Side-chain swaps in a nanobody against ClpS

The target is the Clp protease adapter protein ClpS from Nitrosomonas eutropha: MAANNRNPESVIEKGKTRLTPPPLYKVILINDDFTPMDFVVKVLRHFFFMDEEMATRIMLKIHTEGAGICGTYPGDIAATKVQQVNEFSKQNQHPLMCVMEKE

The starting binder is a nanobody (VHH): QVQLQESGGGLVQPGGSLRLSCAASGFTLSDYLTYWVRQAPGEGREWVSVITSSDGSTYYADSVKGRFTIARDNVKNTLYLLMDSLKSDDTAVYYCAAIRFSGPFSPADLHWGQGTQVTVSS

Co-folded model of the target and the binder:
Amino acid sequence: MAANNRNPESVIEKGKTRLTPPPLYKVILINDDFTPMDFVVKVLRHFFFMDEEMATRIMLKIHTEGAGICGTYPGDIAATKVQQVNEFSKQNQHPLMCVMEKE
Amino acid sequence: QVQLQESGGGLVQPGGSLRLSCAASGFTLSDYLTYWVRQAPGEGREWVSVITSSDGSTYYADSVKGRFTIARDNVKNTLYLLMDSLKSDDTAVYYCAAIRFSGPFSPADLHWGQGTQVTVSS
């Protein structure tokens, strides 16, 4: 009990010392030939806050390369964006898939 | 001589099972986001399943969820797709793909297989 708080680094009183920052995750869209291109642009603008020009360029990259990065976020934020995009795609009856990958 | 080579396709009856393999040579598959894509005759490409490079998280298209399993063997440098409860709608050429990004605007490092035919017919 008392031995655990003898460490000079006990400035972190919550019982833990954080030695590394939280990991970041890339949020990625996977291309398919069924989702309309203008829907992909809408997703990029709404969930990733791109303007029309940037969203169009990223959509075209996704289309030609098969997948593309939409942004990089901490894990909880990345997971929320993945869930929101996938739910939005289902609601609009599109197979567009969003995934996340640790950086 | 970087290469992805699919195998394991064939003719199977509805309800049957197949295991597709995708062997990588010339690069380390676990450094890449890897996935299966299928293309039915006269149709566009449809992603099927994804496995991430870092923690091996898996994703499935709704049409295959609960029936297909993606797996990666890092020792054999091979991606698998285990397909159960096959339906006629699963008839397609199946491709594996591996992609690694340098950034959102830089060209990706993309490798694409030759494809293997899966035919589900009674």

The site spans target strands carrying I28, I30, A67 to I69 and V99 to K102, a helical stretch from M54 to E65, and nearby loops. The binder's CDR3 loop meets the helix and the strands around target I69, CDR2 lies by target E101, and the framework reaches target D33 and M97. Numbering is sequential along each chain and follows no antibody scheme.

Every statement about binding comes from a computed assessment of a predicted structure, and nothing is measured. Each variant builds on the best design so far, and its swaps are kept only if it improves on that design.

Q: What does S30R/F101V/F105L do? Binder S30 has no steady target contact, F101 rests on target I28, A67, G68 and I69, and F105 on target M54 and I58.

A: Computed binding goes down. No reliable pose emerges, so the new contacts are unknown. Shrinking two aromatic side chains together may remove too much hydrophobic surface.

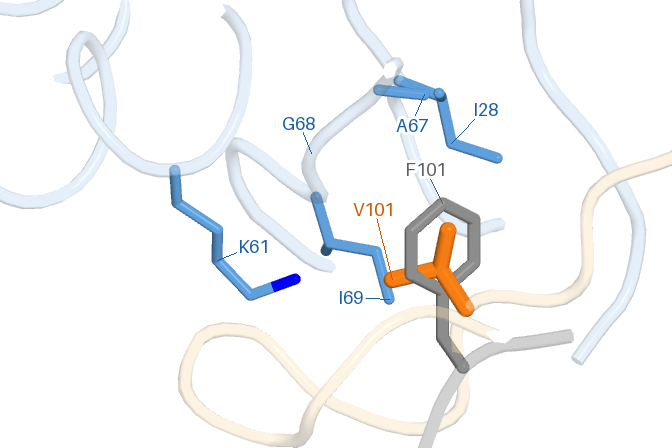
F101V beside target I28, A67 and I69, with the old side chain gray, the new one orange and target residues blue. Only one of the repeated predictions is pictured each time, with dashes for its possible hydrogen bonds; a bond that most other predictions lack is treated as absent in the text.

Q: How does V50M/P104F/F105W/L110Y fare? Binder V50 touches target I30, P104 meets target I69, F105 covers target M54 and I58, and L110 lies against target E65.

A: It is predicted to bind far more weakly, and the complex cannot be modelled with confidence. Every swap adds bulk, so crowding is plausible, though no single position can be blamed.

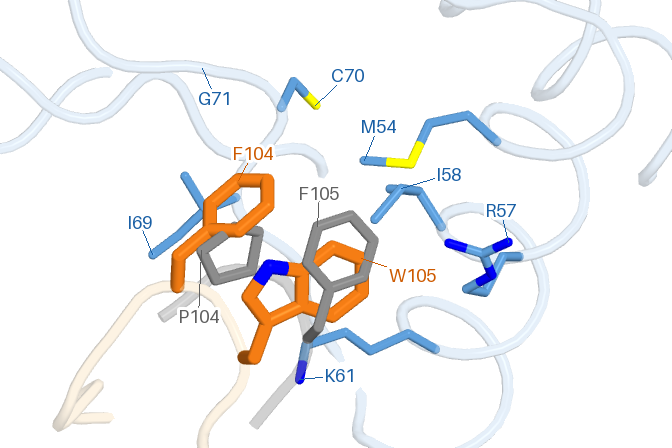
F105W and P104F near target M54, I58 and I69.

Q: What follows from S53A/P104I/S106G? Binder S53 hydrogen-bonds to target E101 through both side chain and backbone, P104 touches target I69, and the S106 backbone bonds to target K61.

A: This set is expected to enhance affinity and is carried forward. A53 only grazes target E101, I104 and G106 keep their predecessors' contacts, and binder A108 gains packing against target E65. Removing proline and adding glycine may let CDR3 settle more comfortably, but the contributions cannot be separated.

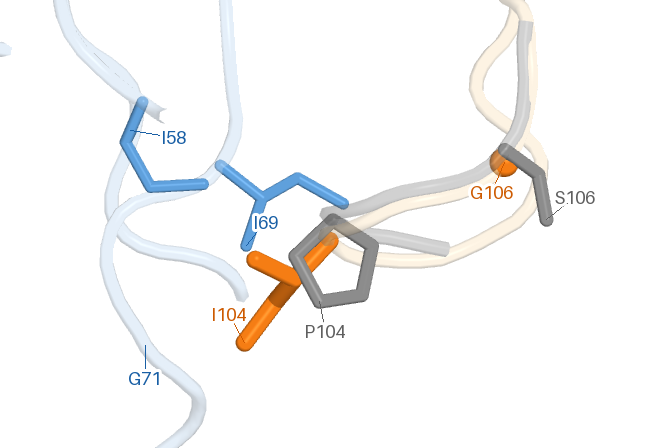
P104I and S106G with target I58, I69 and G71.

Q: What about F105L alone, where the binder's ring now lies against target M54, R57 and I58?

A: Computed binding is about the same, and F105 stays. Leucine keeps target M54 and R57 while losing I58, which suggests that this helical patch does not require an aromatic ring.

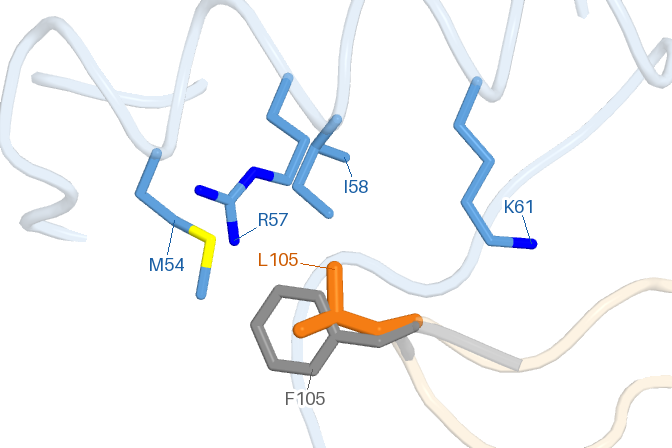
F105L facing target M54, R57, I58 and K61.

Q: How does A53S/F101V/I104P/G106S compare? Binder A53 grazes target E101, F101 covers the target's I28 and A67 to I69 patch, I104 touches target I69, and G106 bonds to target K61.

A: It roughly ties in silico and is set aside. S53 regains its hydrogen bonds, while P104 and S106 keep the existing contacts. V101 loses target I28 and G68 but adds a backbone bond to target K26, so gains and losses may cancel.

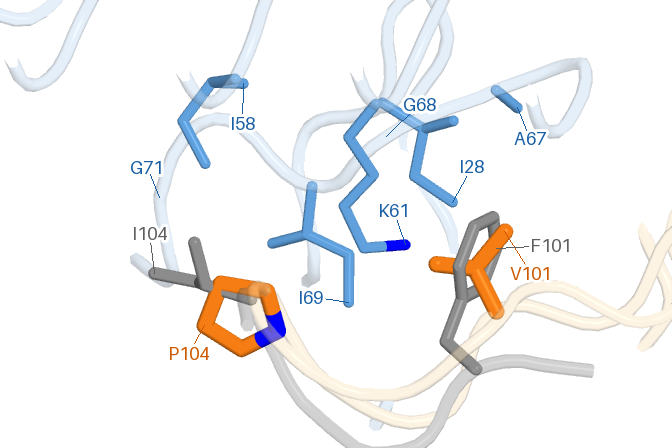
F101V and I104P among target I28, I58, A67 and I69.

Q: What happens with F101L/I104P/F105L? Binder F101 and I104 share target I69, with F101 also covering target I28, A67 and G68, and F105 sits on the target helix.

A: Predicted affinity hardly moves, so nothing is kept. Both leucines reach the same target residues as the rings they replace, while P104 only brushes target I58, K61 and I69. Leucine appears large enough for either hydrophobic patch.

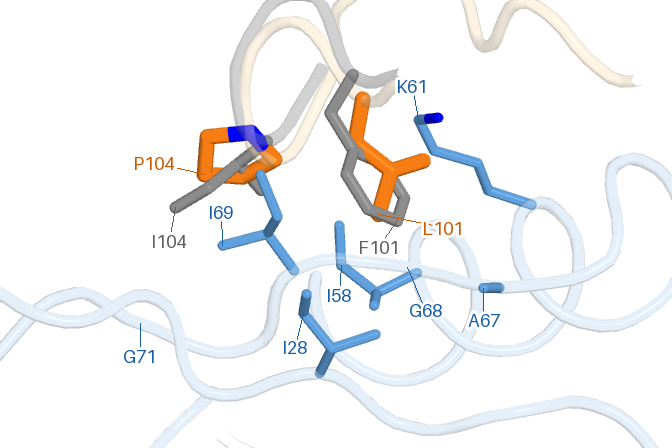
F101L and I104P beside target I28, I58, K61 and I69.

Q: What is the effect of P107V, at a binder proline that only skims target E65?

A: The variant underperforms in silico. Valine makes only glancing contact with target K61 and E65, and neighbouring CDR3 residues lose packing on target I28, I69 and M54. The proline probably helps by shaping the loop.

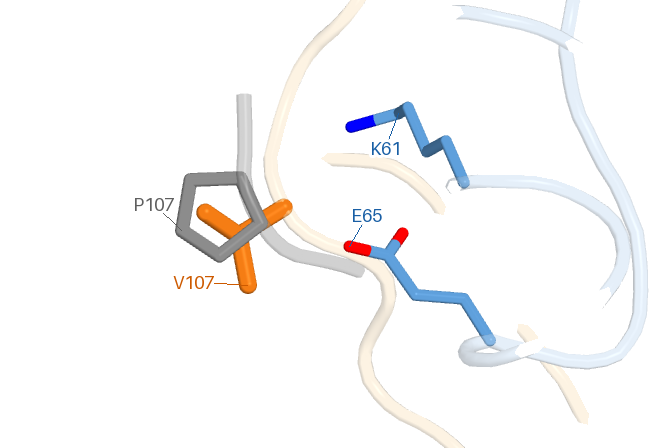
P107V next to target K61 and E65.

Q: How does A53S/F101V/G103S/I104P do? Binder A53 grazes target E101, F101 covers the strand patch, G103 brushes target K61 and I69, and I104 rests on target I69.

A: These swaps are expected to reduce affinity. S53 bonds to target E101 again, and contacts at binder 103 and 104 change little. V101 bonds to target K26 but packs only against I69, and binder F105 and L110 lose target I58 and E65, respectively. Thinner packing across CDR3 may be the cause.

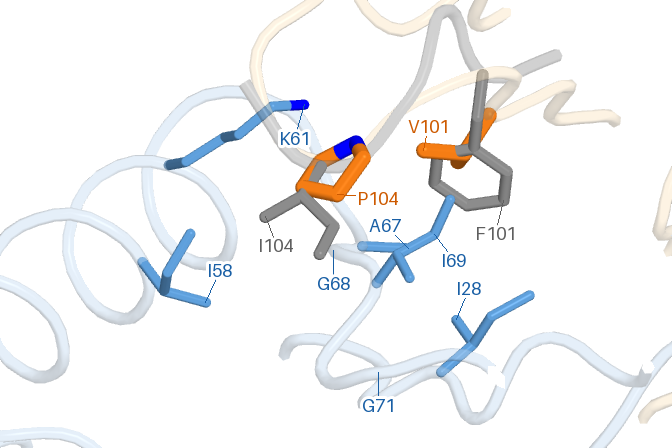
F101V and I104P with target I28, I58, G68 and I69.

Q: What comes of S30R/T34S/S57F/F105L? Binder S30, T34 and S57 have no steady target partner, while F105 touches target M54, R57 and I58.

A: Computed binding goes up, making this the best design so far. R30 and S34 still lack steady contacts, F57 skims target M100, and L105 holds target M54 and R57. Binder L33 now meets target E101, and binder D55 takes over from S54 in bonding to the target K102 backbone. F105L alone is neutral, so the other swaps probably contribute, perhaps by repositioning CDR1 and CDR2.

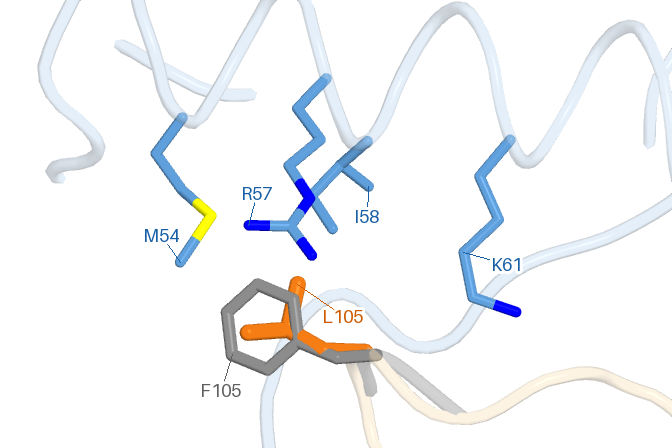
F105L alongside target M54, R57, I58 and K61.

Q: Where does Y35Q/Y59L/I104H lead? Binder Y35 grazes target E65 and G66, Y59 lies on target M97 and V99 and bonds to the M100 backbone, and I104 touches target I69.

A: Predicted affinity falls sharply, with no dependable pose to inspect. Losing the tyrosine's hydrogen bond and placing polar histidine by a hydrophobic residue are both possible costs.

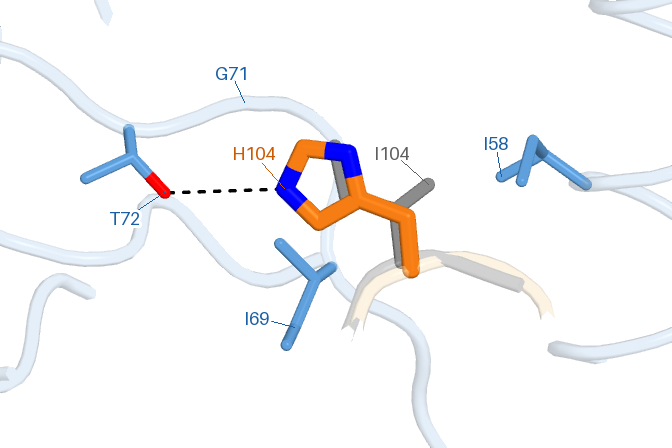
I104H near target I58, I69, G71 and T72.

Q: What does I99M change, given that binder I99 rests on target A67?

A: It is predicted to bind more weakly. Methionine reaches target E65 and G66 as well as A67, but binder L33 and V50 lose target E101 and I30, respectively. The longer side chain may gain local contact at the expense of the wider fit.

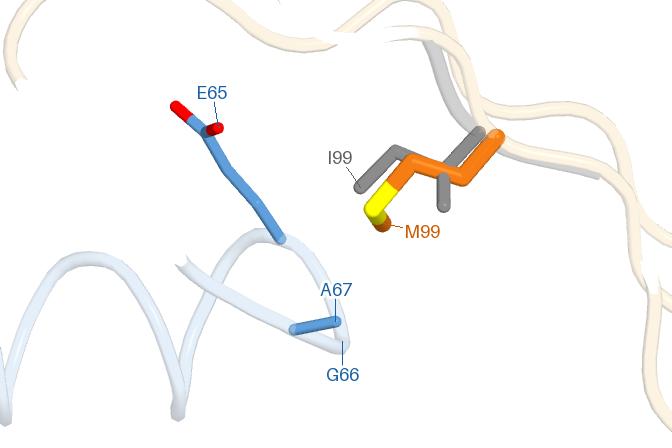
I99M beside target E65, G66 and A67.

Q: And L105M, where the binder's leucine lies on target M54 and R57?

A: Computed binding drops. Methionine adds target I58, while binder A108 loses its packing on target E65. The contacts do not clearly explain the result, though ordering a more flexible side chain may carry a cost.

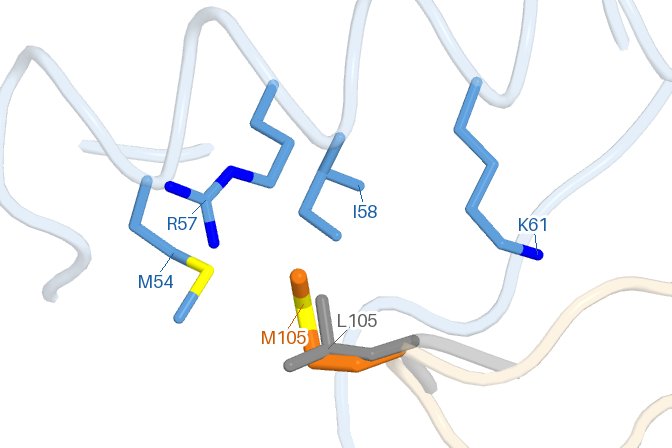
L105M against target M54, R57, I58 and K61.

Q: How does Y35H/T52R/D55E/A108R perform? Binder Y35 skims target E65 and G66, T52 touches target E101, D55 packs against and bonds to target K102, and A108 meets target E65.

A: It underperforms badly in silico, and its placement on the target is uncertain. Arginines near target glutamates look complementary in charge, but may not fit where small residues sit.

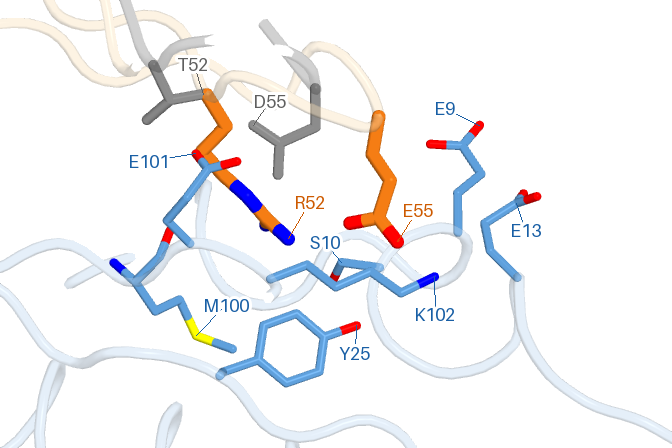
D55E and T52R with target Y25, M100, E101 and K102.

Q: What does F101V do by itself? The binder's ring covers target I28, A67, G68 and I69.

A: The swap is expected to reduce affinity. Valine forms a backbone bond to target K26 but keeps only I69 from that patch, and binder W47 loses target I30. Valine seems too short to span the patch, although the earlier tie shows that some backgrounds tolerate it.

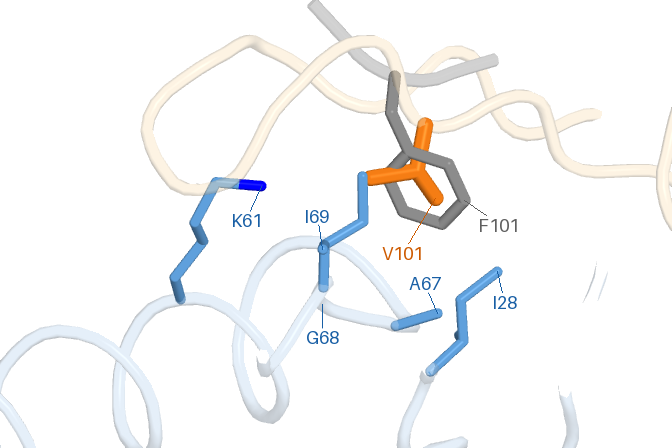
F101V over target I28, A67, G68 and I69.

Q: What results from L110V, where binder L110 leans on target E65?

A: The variant is predicted to bind much more tightly and becomes the best design so far. Valine still touches target E65, and binder Y35 gains a hydrogen bond to the target G66 backbone, although binder A108 loses some packing. The shorter side chain may allow a closer fit here.

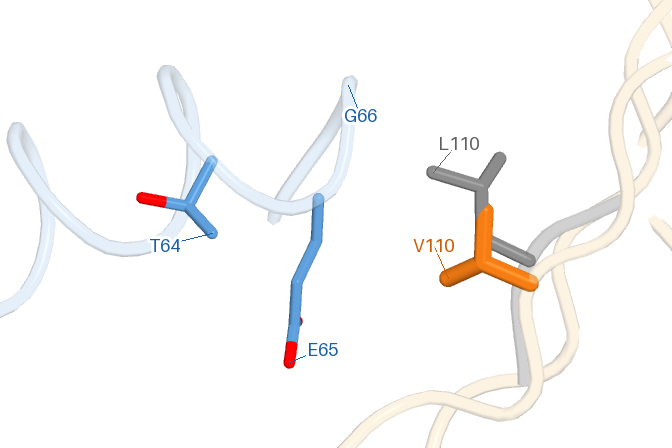
L110V next to target T64, E65 and G66.

Q: How does I104P/G106Q/V110L fare? Binder I104 now touches target I58 and I69, G106 bonds to target K61, and V110 meets target E65.

A: Computed binding goes down steeply. P104 keeps only target I69, Q106 and L110 retain the existing contacts, and binder Y35 loses its bond to target G66. Undoing L110V probably accounts for part of the loss, though the other swaps may add to it.

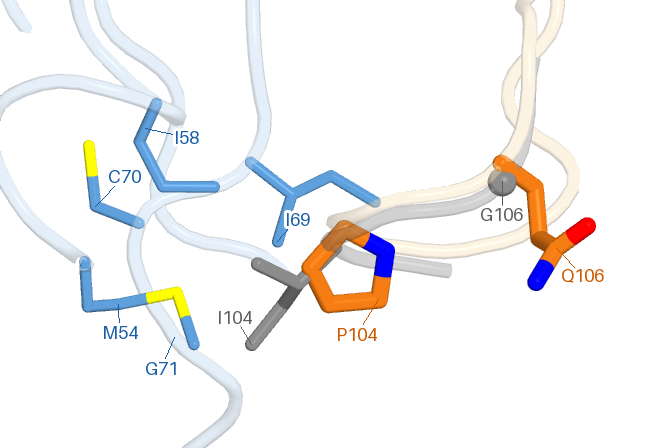
I104P and G106Q near target M54, I58 and I69.

Q: What happens with F101V/G103S/G106S? Binder F101 covers the strand patch, G103 brushes target K61 and I69, and the G106 backbone bonds to target K61.

A: A large loss of affinity is predicted. The serines keep the glycines' contacts, while V101 trades target I28 and G68 for a bond to K26. Binder Y35 and W47 lose their hold on target G66 and I30, respectively, which suggests a wider shift in how the binder sits.

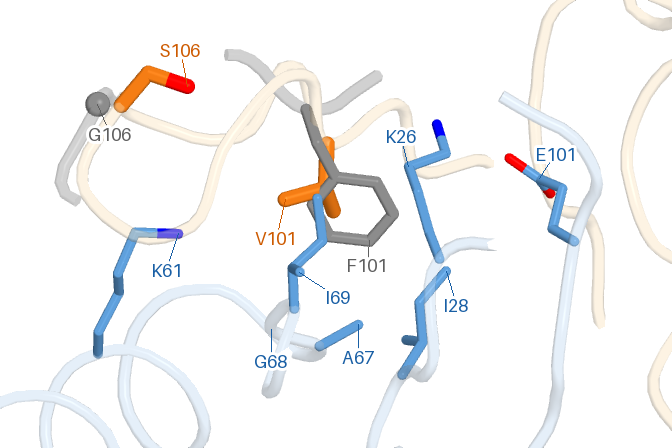
F101V and G106S among target K26, I28, K61 and I69.

Q: What about F101W, at the binder ring that lies on target I28, A67, G68 and I69?

A: The two designs are about level in silico, so F101 remains. Tryptophan covers the same target residues, suggesting that the patch accepts a larger ring but has little more to offer it.

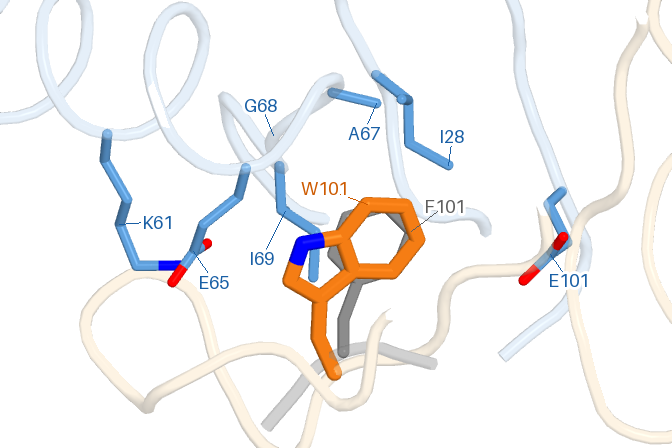
F101W beside target I28, A67, G68 and I69.

Q: What does Y59I do? Binder Y59 rests on target V99 and hydrogen-bonds to the target M100 backbone.

A: It is expected to reduce affinity greatly. Isoleucine packs against target M97 and V99 but has no hydroxyl for the hydrogen bond, and binder D55 loses packing on target K102. Hydrophobic contact alone appears unable to replace tyrosine's reach and polar tip.

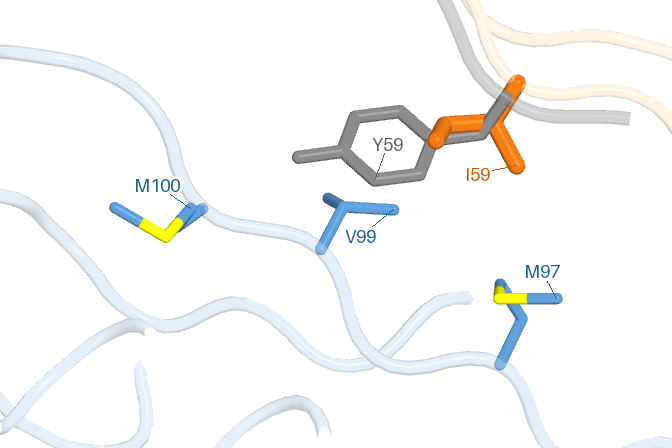
Y59I facing target M97, V99 and M100.

The best design overall carries S30R/T34S/S53A/S57F/P104I/F105L/S106G/L110V and far outperforms the start in silico, with a confidently predicted interface: QVQLQESGGGLVQPGGSLRLSCAASGFTLRDYLSYWVRQAPGEGREWVSVITASDGFTYYADSVKGRFTIARDNVKNTLYLLMDSLKSDDTAVYYCAAIRFSGILGPADVHWGQGTQVTVSS

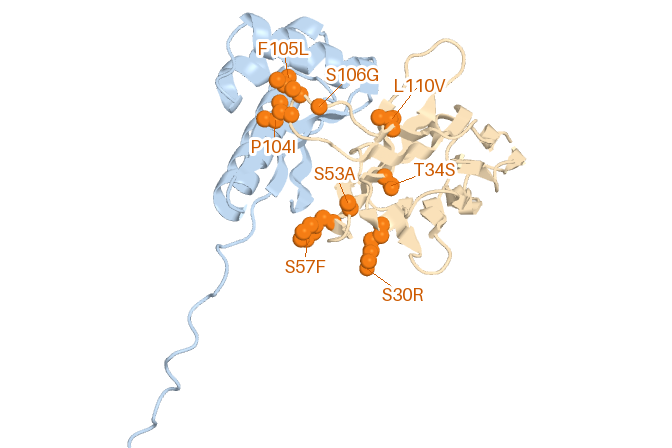
The final complex, with the target pale blue, the binder pale orange and side chains that differ from the start as orange spheres.

The predictions favor a binder that covers this target's hydrophobic patches with well-sized CDR3 side chains. Binder position 101 suits phenylalanine over target I28 and A67 to I69, with tryptophan tolerated, and leucine too in one combination. Position 105 suits leucine or phenylalanine against target M54 and R57. Compact valine at 110, beside target E65, gives the clearest single gain. Binder I104 on target I58 and I69, and G106 at target K61, are supported only as part of a combination.

Around that core, the predictions favor hydrogen bonds to the target backbone, above all from binder Y59 to target M100, and probably from binder Y35 to target G66. Binder R45, W47 and D55 also bond to the target, at D33, P95 and K102, though none is tested alone. The swaps to avoid in the binder are replacing Y59 with an aliphatic residue, putting valine at 101 or 107, using methionine at 99 or 105, and enlarging several interface residues at once.